Substitutions in a minibinder against a Synergistales nucleotidyltransferase domain

The starting design is a 70-residue minibinder that rests its third and fourth helices against a nucleotidyltransferase domain-containing protein from Synergistales. All structures and binding outcomes here are computer predictions, not measurements.

Target: MRMDHTKDFLLDIRKAVDAVLKSGLDIEAIYLFGSYAYGEPNEASDIDLYVVLSDDSKSQIRAIDAMEKIGMEIFKSDVYNVEILAGFADDFLSRTSLPTIEKTISDKGVVLYERSA

Starting design: MRKMTKEEYDEIMDRIKYGEMSLKEAERYVKNYLKEKGYSIESLYRVTMKTRDKKDRRFMRKVLKRLKKQ

In silico complex, binder last:
């Protein structure tokens, strides 16, 4: 991973992960993707996070509503340069068989959090 | 609690783009808009997250950062 070499980005990633984990959502994994994971980030680059939600939570929340909830928690933590995608674990896995962002994340993403199995 | 509409968000972004506003000018315009309409910065952020244009989201997040730090 190529770092911007400002501690602000490392701190921002930590704050964002903490916010996701404290959201009350049932989180299976959090991946870093995009330029901070496998590209060359610059001052204009976003921190791109993919949040994998437990399939058990499908009956309780829609993925887009989870993204909003996560985004608001991150904003409350004073982190502004984060883009969020979310998907349920089965959906994430099924999309890795196609040329999707999930496939790229599966191949190149950085695991920031993963539930112990 | 009042929720900003997509139409109001589009009005803000159209004015910023048409006026070719700098970040500082956009911050001042948005601050006044929120105050006059009675919206929180959180309400603007919520609509921003739903915007399809990545460059618009990125620009507005910069504005929101400046407003939140005041």
């Amino acid at each position: 991973m190529r770092m911007d070499h400002t501690k602000d980005f490392l701190l921002d990633i930590r704050k964002a992960v903490d916010a996701v984990l404290k959201s009350g959502l049932d989180i299976e994994a959090i991946y870093l993707f995009g330029s901070y994971a496998y590209g060359e980030p610059n001052e204009a680059s976003d921190i791109d996070l993919y949040v994998v939600l437990s399939d058990d939570s499908k009956s309780q929340i829609r993925a887009i509503d989870a993204m909003e909830k996560i985004g608001m928690e991150i904003f409350k933590s004073d982190v502004y340069n984060v883009e969020i995608l979310a998907g349920f674990a089965d959906d994430f896995l099924s999309r890795t068989s196609l040329p999707t962002i999930e496939k790229t994340i599966s191949d190149k993403g950085v695991v920031l959090y993963e539930r112990s199995a | 609690m009042r929720k900003m509409t997509k139409e109001e968000y589009d009005e803000i972004m159209d004015r910023i783009k048409y006026g070719e506003m700098s970040l500082k000018e956009a911050e001042r315009y948005v601050k006044n808009y929120l105050k006059e309409k009675g919206y929180s910065i959180e309400s603007l952020y919520r609509v921003t997250m739903k915007t399809r244009d990545k460059k618009d989201r990125r620009f507005m997040r910069k504005v929101l950062k400046r407003l939140k730090k005041q």

Binder helix 3 lies along a helical stretch of the target bearing Glu68, Gly71, Met72 and Phe75. Helix 4 also touches target Phe75, and extends arginines and lysines toward target Asp46, Asp78 and Tyr80 in loops and Glu83 on a strand. Each trial alters the best design so far, initially this one, and is judged against it.

Trial 1. Problem: Are Lys54 to Asn and Lys68 to Thr expected to increase the binder's affinity? Solution: No; a large decrease is expected, and the variant cannot be placed reliably on the target. In helix 4, Lys54 only grazes target Asp46 and Asp48, whereas Lys68 lies against target Phe75 and Tyr80 and forms a salt bridge with Asp78. Removing two positive charges facing acidic residues may be the cause, though this trial cannot divide the blame.

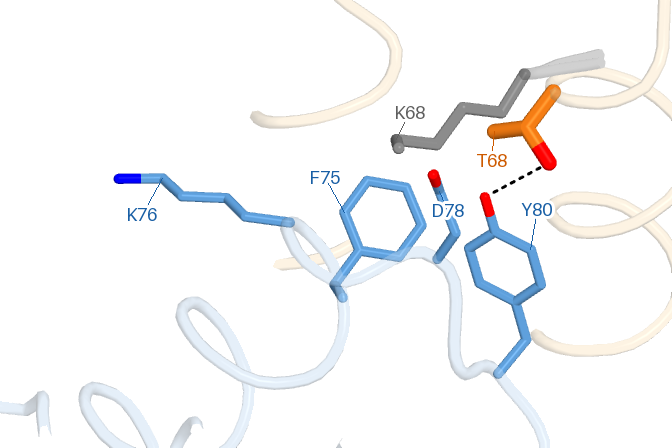
Lys68 to Thr near target Phe75, Lys76, Asp78 and Tyr80, with the old side chain gray, the new one orange and target residues blue. Each close-up shows one of several predicted models, with close polar atoms joined by dashes; the discussion ignores those that don't recur across predictions.

Trial 2. Problem: For binding, is Arg46 to Leu an upgrade or a downgrade? Solution: A predicted upgrade, and it is carried forward. In helix 3, Arg46 lies against target Glu68 and forms a salt bridge with it. Leucine gives up the bridge but touches both Glu68 and Met72 of the target. A compact nonpolar side chain here seems worth more than the charge pair.

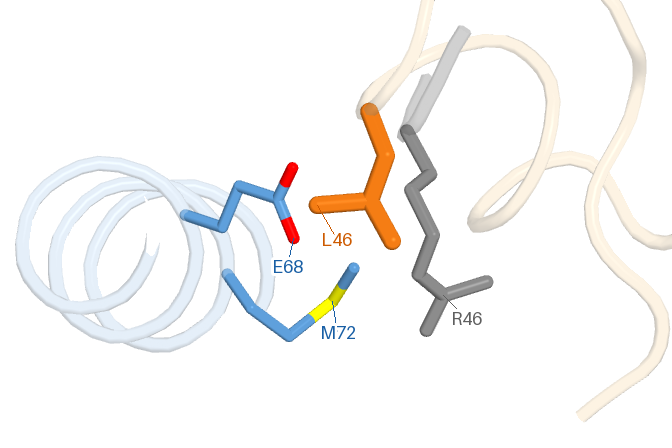
Arg46 to Leu beside target Glu68 and Met72.

Trial 3. Problem: Could you tell me whether Ile41 to Leu improves affinity? Solution: No, predicted affinity is steady, and Ile41 stays. Both side chains rest on target Phe75 from helix 3, so the ring appears content with either of these similarly sized hydrocarbons.

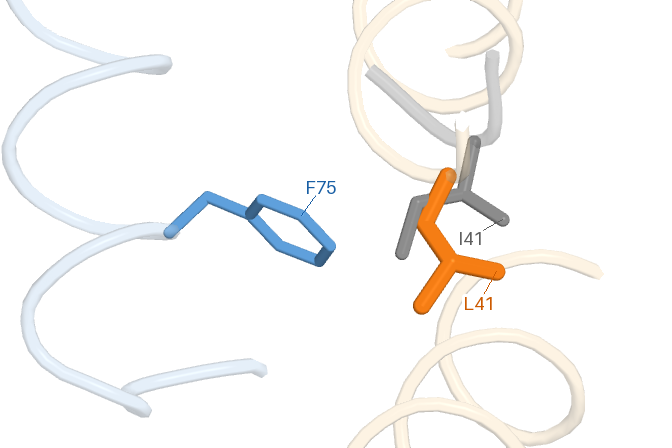
Ile41 to Leu beside target Phe75.

Trial 4. Problem: Were the binder to carry Tyr45 to Trp and Lys50 to Gln, how would it fare? Solution: Likely worse than the best design so far. In helix 3, tryptophan keeps tyrosine's hydrogen bond to the target's Gly71 backbone, but its packing shifts from Gly71, Met72 and Phe75 to Phe75 and Tyr80. Glutamine loses lysine's contact with target Ile64 and salt bridge to Glu68. Farther off, binder Arg61 lets go of target Glu83. Either substitution could be responsible.

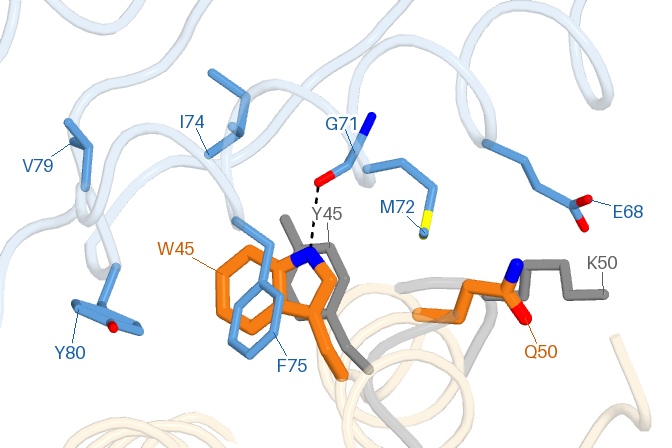
Tyr45 to Trp and Lys50 to Gln, with target Glu68, Gly71, Met72, Phe75 and Tyr80 among the residues drawn.

Trial 5. Problem: Determine whether binding rises after Lys50 to Phe and Lys55 to Glu. Solution: Yes, it is predicted to rise, and both substitutions are kept. Phenylalanine covers target Ile64, Met67 and Glu68, adding Met67 to what lysine touches. Lysine's salt bridge goes, but binder Lys3, in a loop, now pairs with target Glu68. Position 55 in helix 4 has no lasting target contact either way. The ring is the likelier contributor, although neither substitution is tested alone.

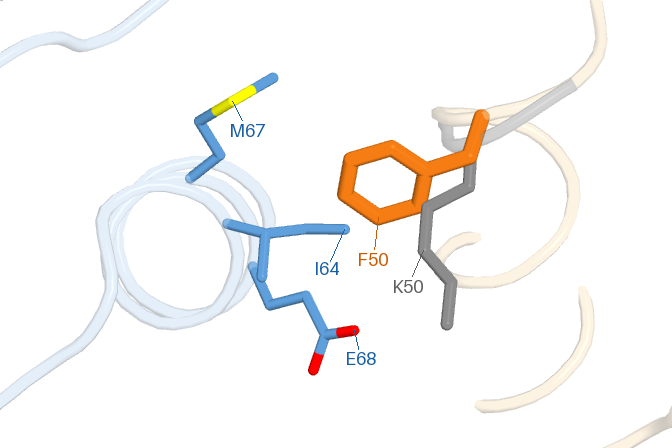
Lys50 to Phe beside target Ile64, Met67 and Glu68.

Trial 6. Problem: Predict the consequence of Glu20 to Gly for target engagement. Solution: Probably no change, so Glu20 remains. This binder loop position makes no lasting contact with the target as either residue, which may explain why losing the side chain matters so little.

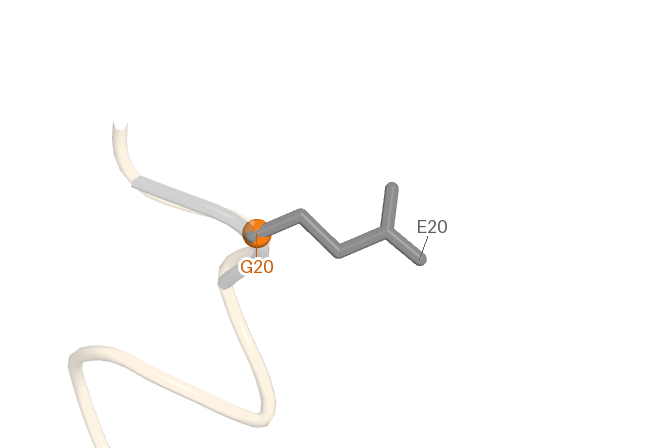
Glu20 to Gly, with no target residue close enough to be drawn.

Trial 7. Problem: Are Lys54 to His and Lys65 to Gln expected to increase affinity? Solution: No; a decrease is expected. His54 only brushes target Asp46, and Gln65 rests on target Tyr80 as lysine does. The direct contacts change little, but binder Arg58 loses its salt bridge to target Asp46. Making helix 4 less positive may weaken its attraction to this acidic surface.

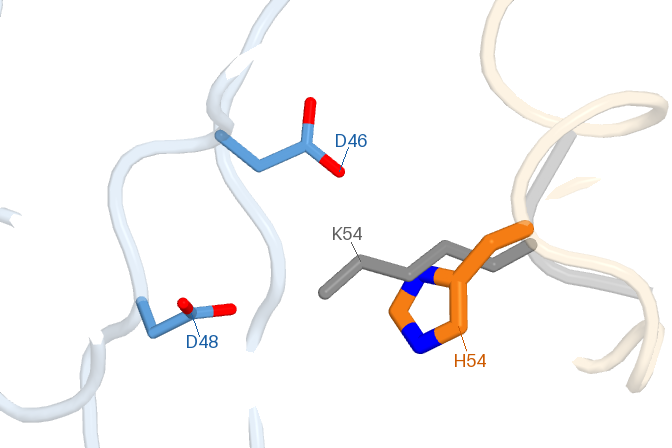
Lys54 to His near target Asp46 and Asp48.

Trial 8. Problem: Is Arg61 to Tyr an upgrade or a downgrade? Solution: A predicted downgrade. From helix 4, Arg61 forms salt bridges with target Asp46 and Glu83 and a hydrogen bond to the target's Tyr80 backbone. Tyrosine exchanges all this for packing against target Tyr80 and Asn81. Binder Arg57 picks up Asp46, apparently without making up the loss.

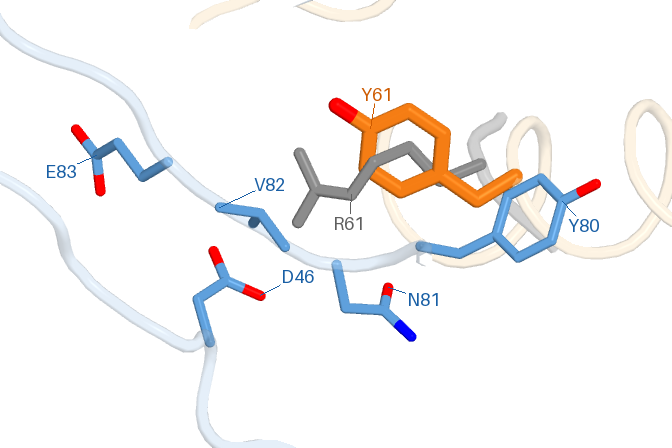
Arg61 to Tyr among target Asp46, Tyr80, Asn81, Val82 and Glu83.

Trial 9. Problem: Would you tell me whether Phe50 to Ile improves affinity? Solution: No, predicted affinity drops. Phenylalanine spans target Ile64, Met67 and Glu68, while isoleucine hardly reaches even Ile64. Being hydrophobic seems insufficient here without the length and breadth of a ring.

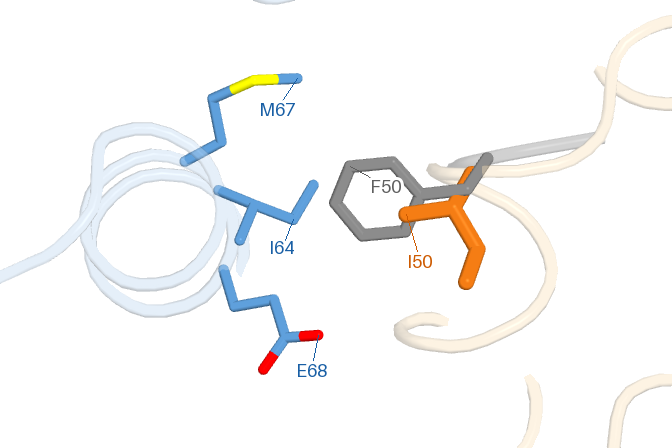
Phe50 to Ile near target Ile64, Met67 and Glu68.

Trial 10. Problem: With Leu46 to Arg and Phe50 to Leu, how would the binder fare? Solution: Likely worse than the best design so far. Arg46 touches target Glu68 and Met72 and regains its salt bridge to Glu68, while binder Lys3 loses its own. Leu50 retains only target Ile64. Both substitutions may cost something, in keeping with trials 2 and 9.

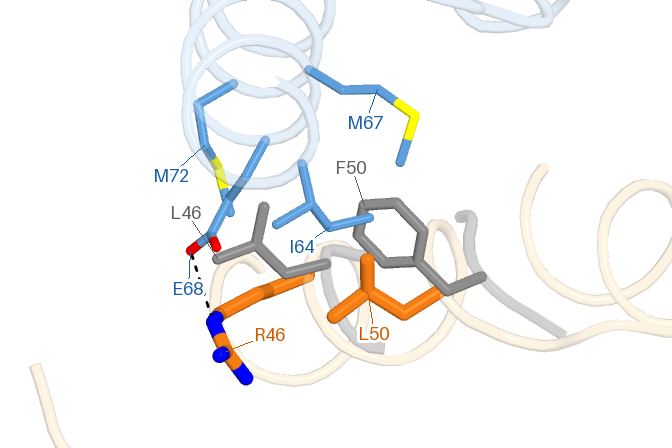
Leu46 to Arg and Phe50 to Leu beside target Ile64, Met67, Glu68 and Met72.

Trial 11. Problem: Determine whether binding rises after Arg61 to Ser. Solution: No, it is predicted to fall sharply. Serine touches target Tyr80 and preserves the hydrogen bond to its backbone, but cannot form the salt bridges to target Asp46 and Glu83. Binder Tyr45 also loses its hydrogen bond to target Gly71. Arginine's charge and reach appear to matter more than its backbone bond.

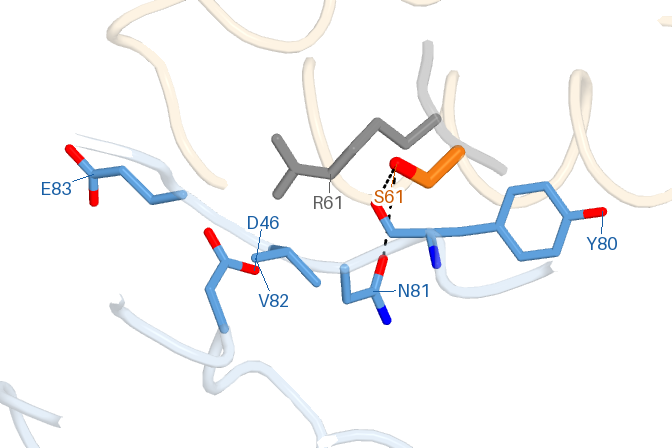
Arg61 to Ser among target Asp46, Tyr80, Asn81, Val82 and Glu83.

Trial 12. Problem: Predict the consequence of Arg58 to Leu and Lys65 to Arg for engagement. Solution: Probably much weaker engagement. In helix 4, Arg58 lies against target Asp46 and pairs with its charge; leucine touches target Ala44 instead. Arg65 keeps both lysine's charge and its contact with target Tyr80. The lost salt bridge is the more plausible cause, though it is not isolated.

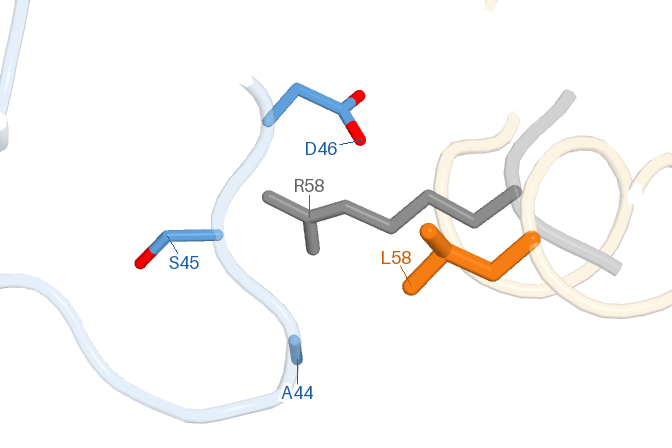
Arg58 to Leu near target Ala44, Ser45 and Asp46.

Trial 13. Problem: Is Leu46 to Tyr expected to increase affinity? Solution: No; a large decrease is expected. Tyrosine keeps leucine's contacts with target Glu68 and Met72 and adds a hydrogen bond to Glu68, while binder Lys3 loses its bridge to that residue. These contacts hardly explain so large a drop. Perhaps the rigid ring is too bulky for the site.

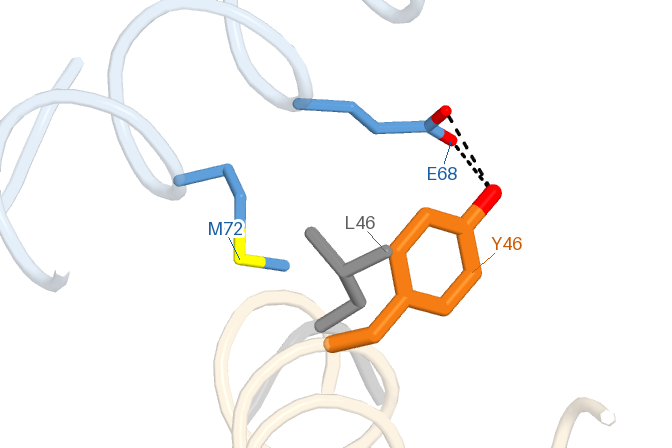
Leu46 to Tyr beside target Glu68 and Met72.

Trial 14. Problem: For binding, is Leu64 to Phe an upgrade or a downgrade? Solution: A large predicted downgrade. In helix 4, leucine rests on target Phe75, and phenylalanine reaches target Tyr80 as well. The only loss is binder Arg58's packing against target Asp46, so contacts leave the result largely unexplained. Crowding between the target's rings is one possibility.

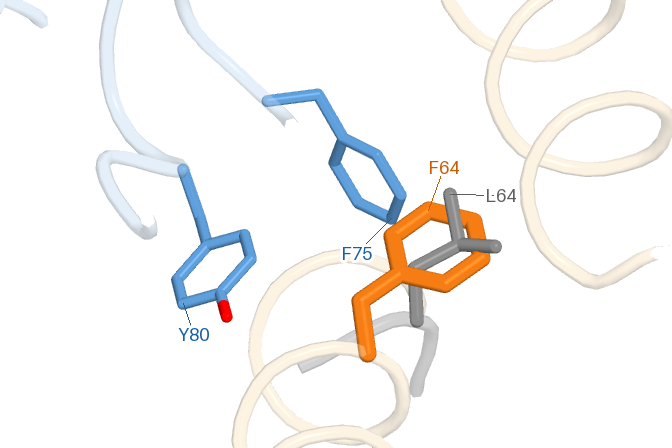
Leu64 to Phe beside target Phe75 and Tyr80.

Trial 15. Problem: Could you tell me whether Lys68 to Thr alone improves affinity? Solution: No, predicted affinity drops steeply. Threonine still touches target Phe75 and Tyr80 and gains a hydrogen bond to Tyr80. It loses lysine's salt bridge to target Asp78 and hydrogen bond to the Phe75 backbone, which suggests that the charged tip is important. This substitution could account for much of the decline in trial 1.

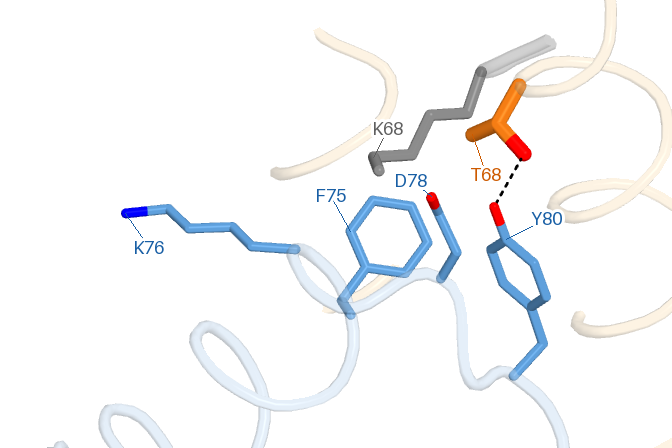
Lys68 to Thr near target Phe75, Lys76, Asp78 and Tyr80.

Trial 16. Problem: Were the binder to carry Lys68 to Gln, how would it fare? Solution: Likely far worse than the best design so far. Glutamine keeps only the packing against target Phe75, losing Tyr80, the backbone hydrogen bond and the bridge to Asp78. It is longer than threonine but equally uncharged, again pointing to a need for positive charge.

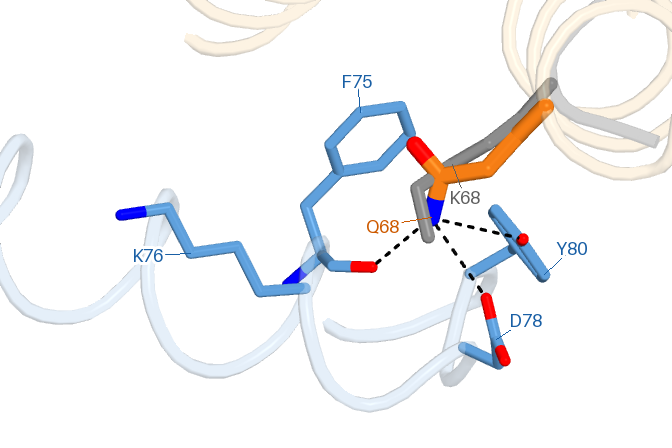
Lys68 to Gln near target Phe75, Lys76, Asp78 and Tyr80.

Trial 17. Problem: Determine whether binding rises after Lys3 to Leu and Phe50 to Asn. Solution: No, it is predicted to fall. Leu3 has no lasting target contact, so the loop's salt bridge to target Glu68 disappears. Asn50 forms a hydrogen bond with Glu68 but gives up the ring's cover of target Ile64, Met67 and Glu68. Either loss could contribute.

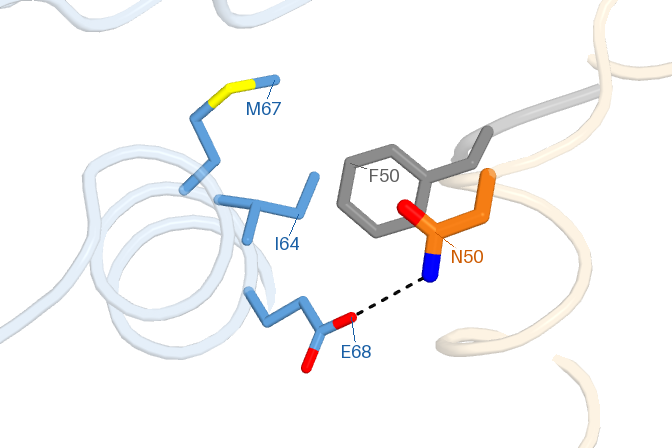
Phe50 to Asn near target Ile64, Met67 and Glu68.

Trial 18. Problem: Predict the consequence of Arg61 to Phe for engagement. Solution: Probably much weaker engagement. Like tyrosine, phenylalanine lies against target Tyr80 and Asn81 and forfeits arginine's polar contacts. Binder Arg58 also loses target Asp46, and binder Tyr45 moves its hydrogen bond from target Gly71 to the Val79 backbone. Leaving the acidic pair without its shared partner seems to unsettle the wider interface.

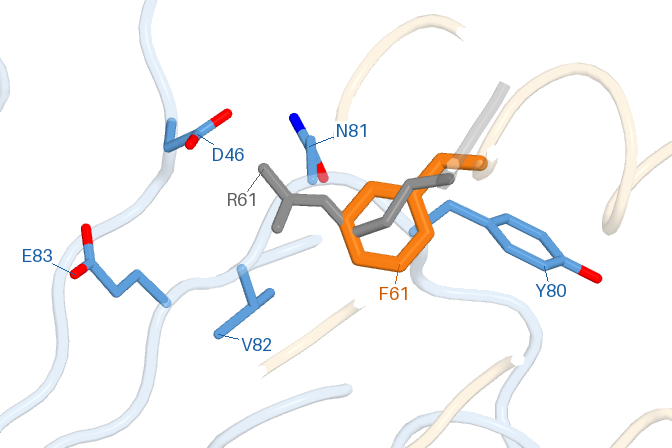
Arg61 to Phe among target Asp46, Tyr80, Asn81, Val82 and Glu83.

Trial 19. Problem: Is Phe50 to Tyr expected to increase affinity? Solution: No; essentially no change is expected, and Phe50 stays. Tyrosine covers target Ile64 and Glu68 and adds a hydrogen bond to Glu68, while binder Met49 takes over the contact with target Met67. Some helix 4 contacts slip, including Arg61's bridge to target Asp46. Either ring seems to serve, with no net gain from the hydroxyl.

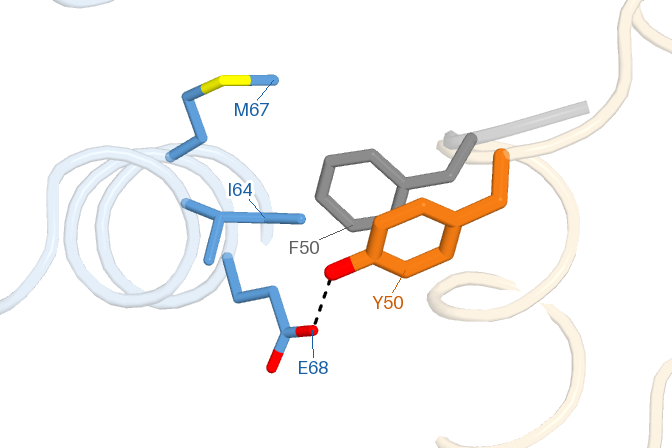
Phe50 to Tyr beside target Ile64, Met67 and Glu68.

The best design overall is the one from trial 5, carrying Arg46 to Leu, Lys50 to Phe and Lys55 to Glu. It is predicted to bind better than the starting design, and its interface is modelled with confidence.

Final design: MRKMTKEEYDEIMDRIKYGEMSLKEAERYVKNYLKEKGYSIESLYLVTMFTRDKEDRRFMRKVLKRLKKQ

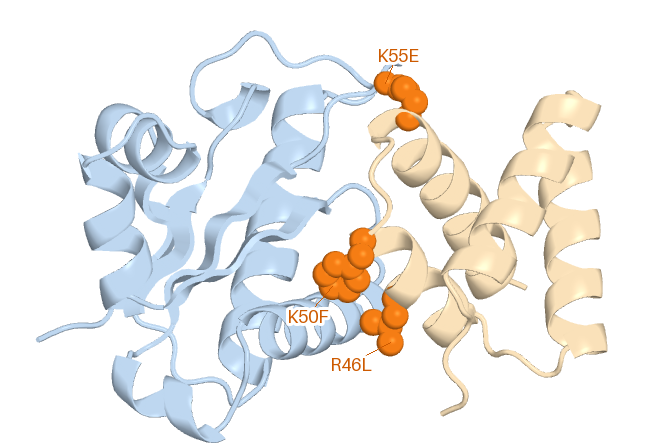
The whole final complex, with the target pale blue, the binder pale orange and the side chains that differ from the start as orange spheres.

Along the target's helical face, the predictions favor well-fitted nonpolar side chains: leucine at binder position 46 against target Glu68 and Met72, and phenylalanine or tyrosine at 50 over target Ile64 and Glu68. Target Phe75 suits isoleucine or leucine at binder 41 and leucine at 64. Binder Tyr45, bonded to the target's Gly71 backbone, is retained, though never varied alone.

At the target's acidic loops and strand, the predictions favor long, positive side chains: binder Arg61 between target Asp46 and Glu83, binder Lys68 at target Asp78 and, less certainly, binder Arg58 at target Asp46. They disfavor neutral replacements at those positions, smaller side chains at 50, and the aromatic rings tried at 46 and 64, even where these add a contact.